# Mutating a minibinder against bacterial MutS2

The target is the bacterial endonuclease MutS2, and the sequence used here may represent a single domain of it. The binding site spans a helical surface, a short strand and neighbouring loops, and it mixes hydrophobic and charged side chains.

Target sequence: MPPADDNAPVAIPITGELDLHTFRPSEIPSLLDEYFAACRRRGRYRVRVIHGKGTGTLRATVQAHLRRAPEIAGWATGDETSGGWGATIVTLKPDDSC

Starting minibinder, 82 residues: SRIRREFTEYANKMLASEYYSEQQLKNAFDYMSKVASRELSEKSREELVPLIERYRSQPFGLEMMYIPVQVLFRKILEALAQ

Folding the sequences together gives this model.
Amino acid sequence: MPPADDNAPVAIPITGELDLHTFRPSEIPSLLDEYFAACRRRGRYRVRVIHGKGTGTLRATVQAHLRRAPEIAGWATGDETSGGWGATIVTLKPDDSC
Amino acid sequence: SRIRREFTEYANKMLASEYYSEQQLKNAFDYMSKVASRELSEKSREELVPLIERYRSQPFGLEMMYIPVQVLFRKILEALAQ
């Protein structure tokens, strides 16, 4: 029985899923930048950003950032198996040099 | 200043790691709050201290345990460099 303790957490492999629905729109660019960098360092280039279906403000904020961020190869609205309108599927460019 | 240099070294060590225990997270938030309150300009403090406290209080999943803390370290380091 593995103990649930905090002194040796192994990061659960990034599943490529980031849930942003509890954050404010102004916080989104920094969170995305840090998350995408972490994903690229781990060799994960297809990720799902969960922003929710609510008012659409978070969705618009996420997608505006994706249009301008240089590490983004492309993105599309999630389908019914990947979160639908509540998620955006992002493809990242590989980190190929410093 | 010695305080800024010590925080910078601590922050860089934390940024190099993507695995934080709950104790490390608690210590990181406490240290960030202290440094932000004492070392930042009034303008930067007014922006960053509330952000530190909001991230401290938010429920995070395992994948998110690291990202808000790393964002805060970068923002504080940028503000200290002003």

Every structure and every verdict on binding here comes from computation, not from experiment. Each step makes one mutation in the working design, the highest-ranked binder so far, and is compared with it.

## Step 1: R54W

Binder Arg54, in helix 3, forms a salt bridge with target Glu27 and rests against the like-charged target Arg24. What happens when it becomes tryptophan?

Result: The variant ranks lower. Trp54 still meets Arg24, but the salt bridge is gone, the binder shifts, and some packing against target Glu27 and Ile12 is lost. The bridge probably matters more than relief from charge repulsion.

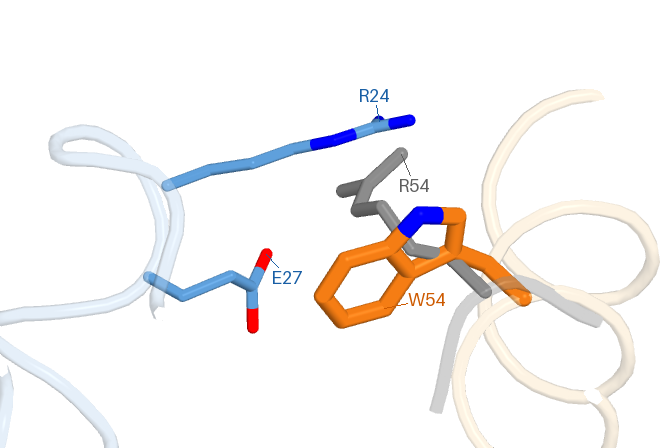
R54W beside target Arg24 and Glu27, with the old side chain gray, the new one orange and target residues blue. Each close-up shows one of several predicted models, with close polar atoms joined by dashes; the text counts only contacts that most of the models share.

## Step 2: R54D

How does aspartate fare in place of the same arginine, next to target Arg24 and Glu27?

Result: The predicted effect is strongly negative, and the binder cannot be placed reliably. Aspartate could in principle pair with Arg24, but it is short and likely repels Glu27.

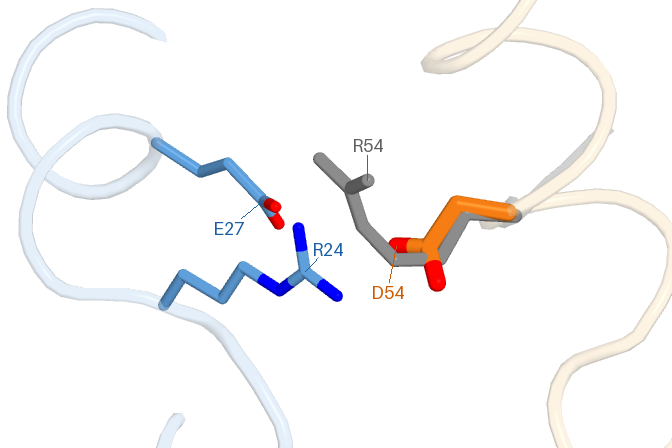
R54D overlaid on the working design's pose, with target Arg24 and Glu27.

## Step 3: I67N

Binder Ile67, in helix 4, lies against target Leu31, Glu34 and Tyr35. What does asparagine do here?

Result: This variant is predicted to bind far more weakly, with no dependable model of the complex. A polar amide probably sheds water at this largely hydrophobic patch without gaining enough in return.

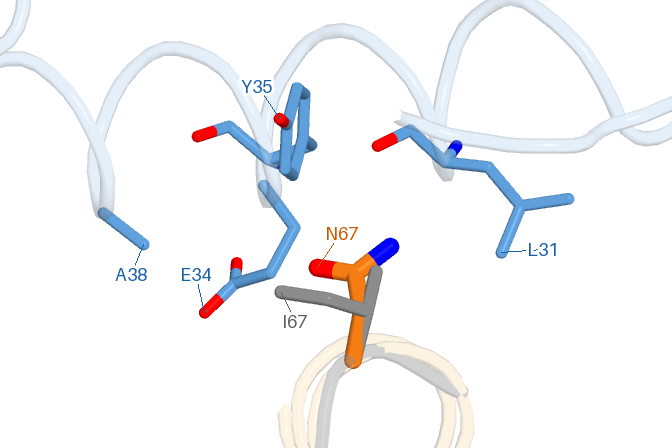
I67N overlaid on the working design's pose, with target Leu31, Glu34, Tyr35 and Ala38.

## Step 4: L51R

Binder Leu51, in helix 3, touches target Glu27. What if it becomes arginine?

Result: The design ranks far lower, and its binding geometry is uncertain. Although arginine complements the glutamate's charge, it may be too long here, or too close to binder Arg54.

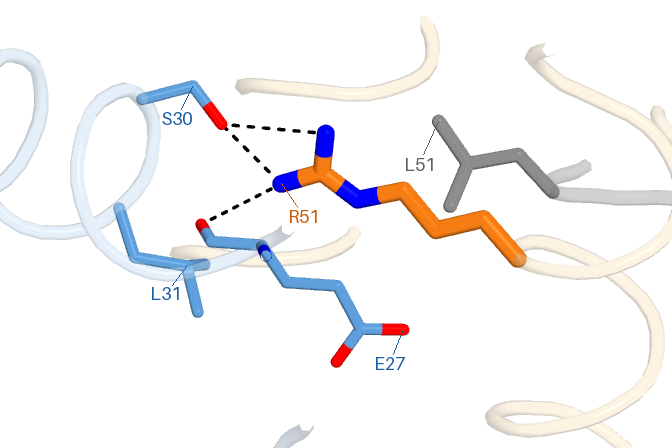
L51R with target Glu27, Ser30 and Leu31.

## Step 5: Y19S

Binder Tyr19 sits in a loop and only grazes target Pro9, Val10 and Ala11. What follows from a change to serine?

Result: The predicted effect is positive, and Y19S enters the working design. Serine itself makes little contact, but its neighbours gain backbone-to-backbone hydrogen bonds, binder Glu18 with target Ile12 and binder Tyr20 with target Val10. Tyr20 also settles against Ile12. The smaller side chain seems to let the two backbones approach and pair.

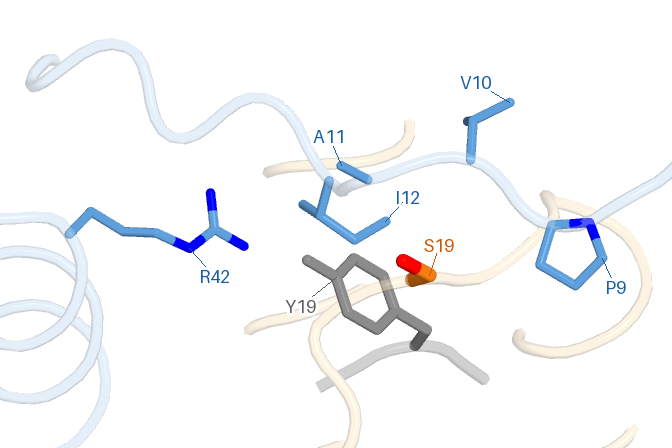
Y19S with target Pro9, Val10, Ala11, Ile12 and Arg42.

## Step 6: V71F

Binder Val71, in helix 4, nestles among target Ser30, Leu31 and Glu34. How does phenylalanine compare?

Result: Predicted binding is far weaker, and no trustworthy arrangement emerges. The ring is probably too large for the space that valine fills.

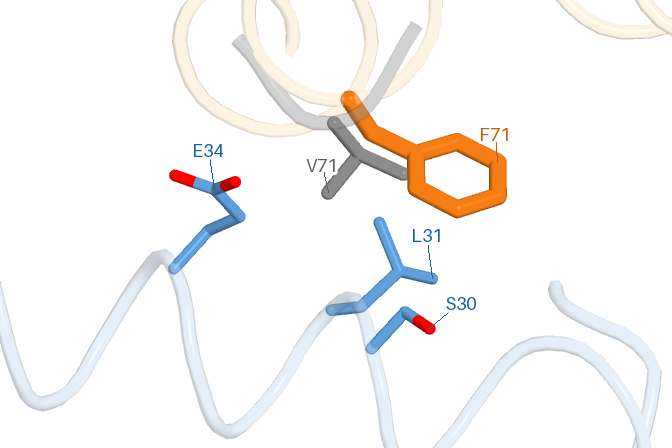
V71F with target Ser30, Leu31 and Glu34.

## Step 7: R74N

Binder Arg74, in helix 4, makes a salt bridge with target Glu34. What is the effect of asparagine?

Result: It ranks lower. Asn74 hydrogen-bonds to Glu34, while binder Glu63 loses packing with target Ile14 and hydrogen bonds to target Tyr35 and the Thr15 backbone. A short, neutral side chain may anchor the helix less well.

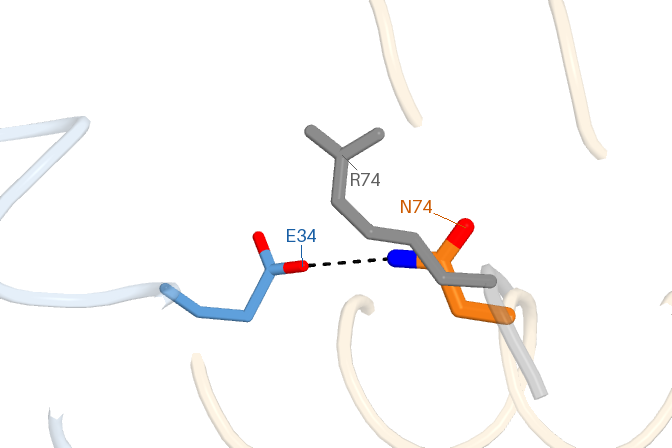
R74N with target Glu34.

## Step 8: E18D

Binder loop residue Glu18 forms salt bridges with target Arg41 and Arg42, alongside its backbone bond to target Ile12. What does shortening it to aspartate do?

Result: The ranking is about the same, and Glu18 stays. Asp18 keeps the backbone bond and the Arg42 contacts but loses the Arg41 bridge, which suggests that this second bridge adds little.

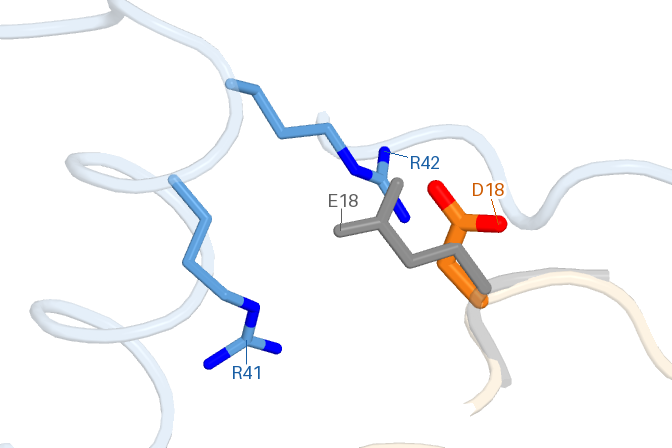
E18D with target Arg41 and Arg42.

## Step 9: R74M

What if binder Arg74, the salt-bridge partner of target Glu34, becomes methionine?

Result: The variant ranks far lower and has no reliable placement. Methionine keeps much of arginine's length but offers neither its charge nor asparagine's hydrogen bond, so Glu34 appears to need a polar partner.

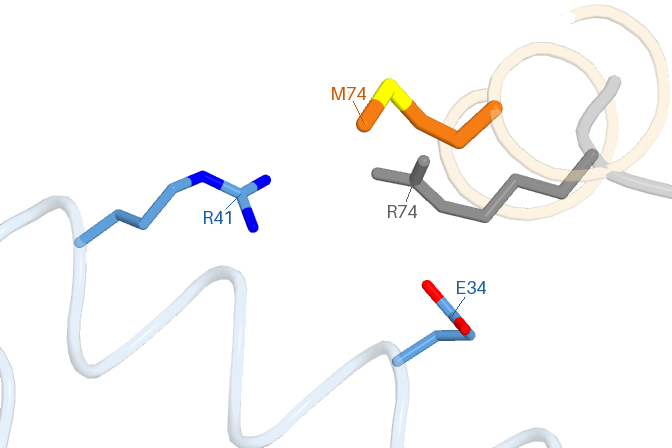
R74M with target Glu34 and Arg41.

## Step 10: Y20H

Binder loop residue Tyr20 pairs its backbone with target Val10 and leans on target Ile12. How does histidine fare?

Result: The variant is predicted to bind more tightly, so Y20H is carried forward. His20 makes the same contacts as tyrosine, which leaves the gain unexplained.

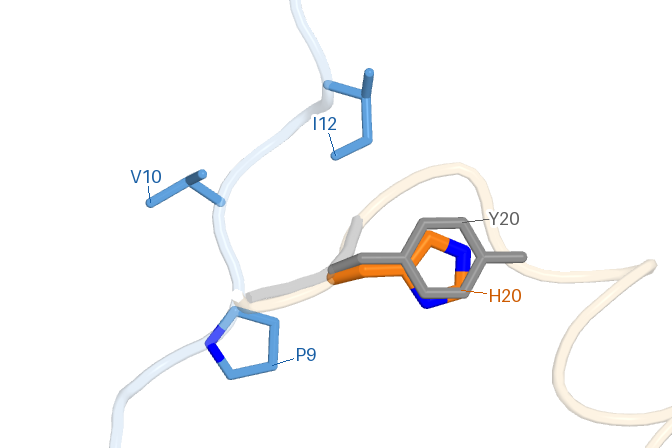
Y20H with target Pro9, Val10 and Ile12.

## Step 11: E63I

Binder Glu63, in helix 4, contacts target Pro13, Ile14, Thr15 and Tyr35, hydrogen-bonding to the last two. What happens with isoleucine?

Result: The predicted effect is negative. Ile63 only brushes target Ile12, Pro13 and Ile14. Binder Ile67 gains contact with target Leu31, but this apparently cannot replace the glutamate's hydrogen bonds and packing.

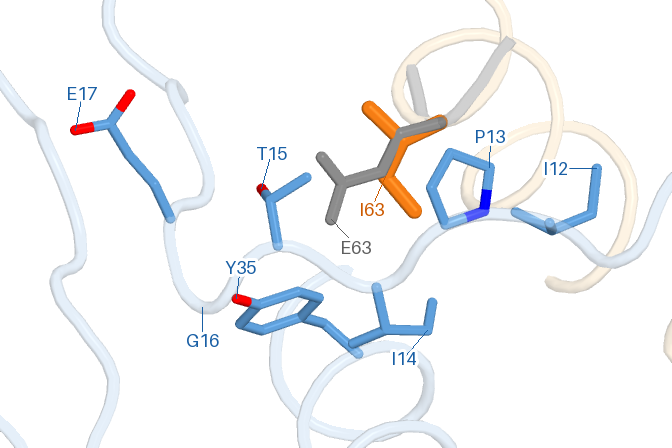
E63I with target Ile12 through Glu17, and Tyr35.

## Step 12: L51Q

How does glutamine compare with binder Leu51, which rests against target Glu27?

Result: Predicted binding is essentially unchanged, and leucine remains. Gln51 keeps the Glu27 contact. The position thus tolerates polarity, and arginine's trouble more likely lies in its charge or size.

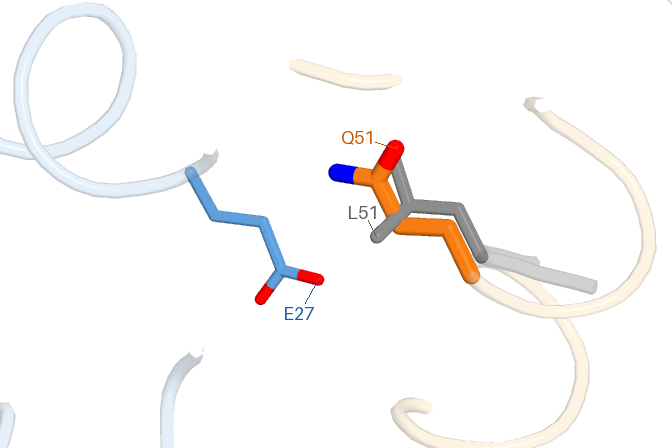
L51Q with target Glu27.

## Step 13: Y55H

Binder Tyr55, in helix 3, lies against target Phe23 and Glu27 and hydrogen-bonds to the latter. What does histidine change?

Result: The design ranks lower. His55 retains the hydrogen bond and the Phe23 contact but no longer packs against Glu27. Other contacts rearrange, with binder Phe60 leaving Phe23. The smaller ring may fill this region less well.

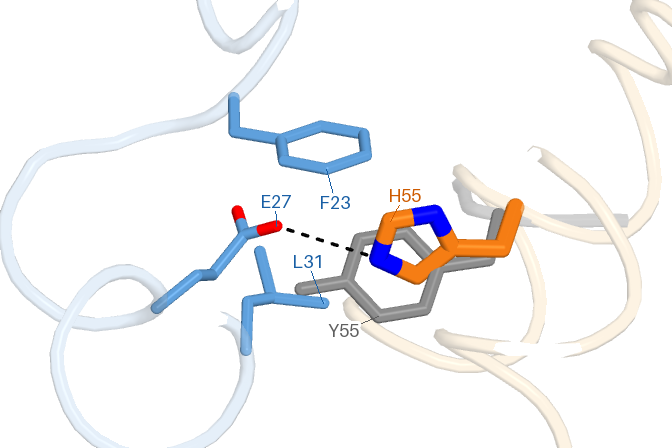
Y55H with target Phe23, Glu27 and Leu31.

## Step 14: L25R

Binder Leu25, in helix 2, has only glancing contact with target Ile12. What comes of placing arginine there?

Result: The variant is predicted to bind much more weakly. Arg25 finds no consistent target partner. Binder Leu62 gains contact with target Pro13, but binder Glu18, His20 and Tyr66 lose packing against target Arg42, Ile12 and Ile14, respectively. Leucine may support these interface residues from behind.

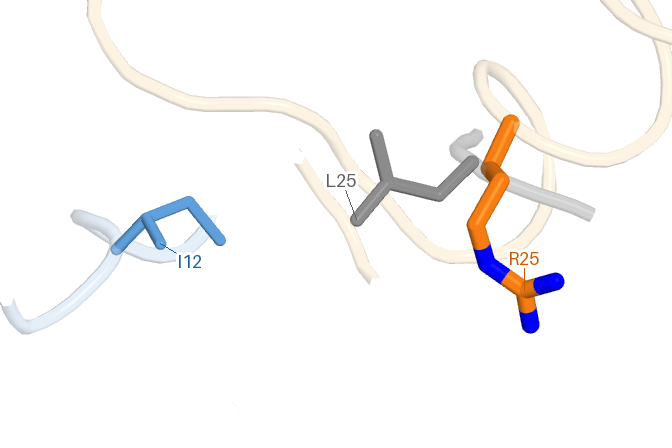
L25R with target Ile12.

## Step 15: P68T

In the working design, binder Pro68 of helix 4 just reaches target Leu31. What does threonine do in its place?

Result: It ranks higher, and P68T joins the working design. Thr68 sits against target Phe23, and binder Arg74 adds packing with target Glu34. Proline disrupts helical hydrogen bonding, so replacing it may also help the helix settle onto the target.

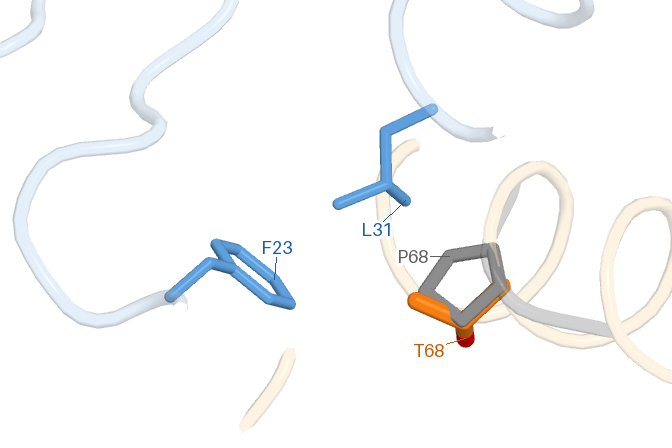
P68T with target Phe23 and Leu31.

## Step 16: H20F

Binder His20 bonds through its backbone to target Val10 and touches target Ile12. What if it becomes phenylalanine?

Result: The predicted effect is roughly neutral, and histidine stays. Phe20 keeps both contacts, though binder Arg74 loses its packing with target Glu34. Histidine's polarity therefore seems unnecessary. Both rings lack tyrosine's hydroxyl, but the contacts do not show why that would matter.

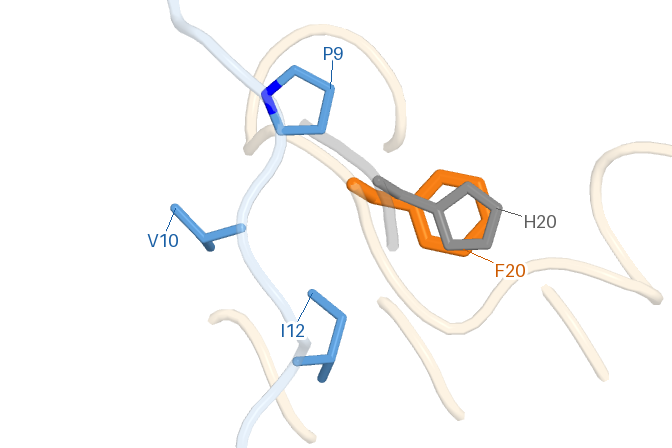
H20F with target Pro9, Val10 and Ile12.

## The final design

The best design overall carries Y19S, Y20H and P68T. It ranks far higher than the start, and its interface is predicted with confidence.

Final sequence: SRIRREFTEYANKMLASESHSEQQLKNAFDYMSKVASRELSEKSREELVPLIERYRSQPFGLEMMYITVQVLFRKILEALAQ

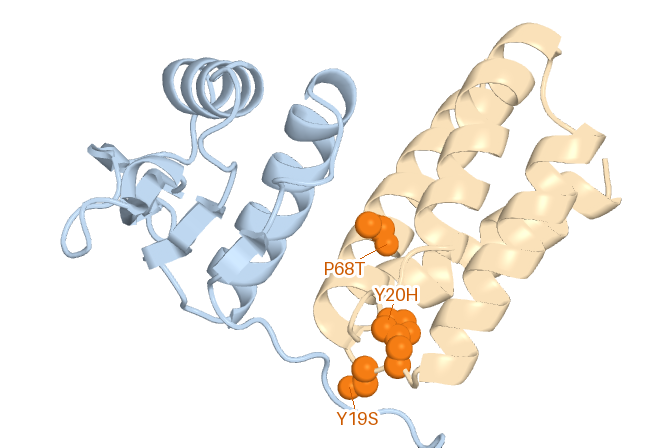
The final complex, with the target pale blue, the binder pale orange and side chains that differ from the start as orange spheres.

## What does this target want from a binder?

Along binder helix 4, the predictions favor compact hydrophobic side chains at 67 and 71 against the target's helical surface, and threonine over proline at 68. Polar anchors flank them: binder Glu63 hydrogen-bonds to target Thr15 and Tyr35, and binder Arg74 pairs with target Glu34.

On binder helix 3, they favor Arg54 opposite target Glu27, with Tyr55 spanning that glutamate and target Phe23. Position 51 accepts leucine or glutamine.

In the binder loop, they favor a small residue at 19, which appears to permit backbone pairing with target Val10 and Ile12. Either acidic residue serves at 18, and histidine or phenylalanine at 20.

The changes to avoid, by these predictions, are a polar amide at binder position 67, a bulky ring at 71, histidine at 55, arginine at 25 or 51, and loss of the charged anchors at 54, 63 and 74.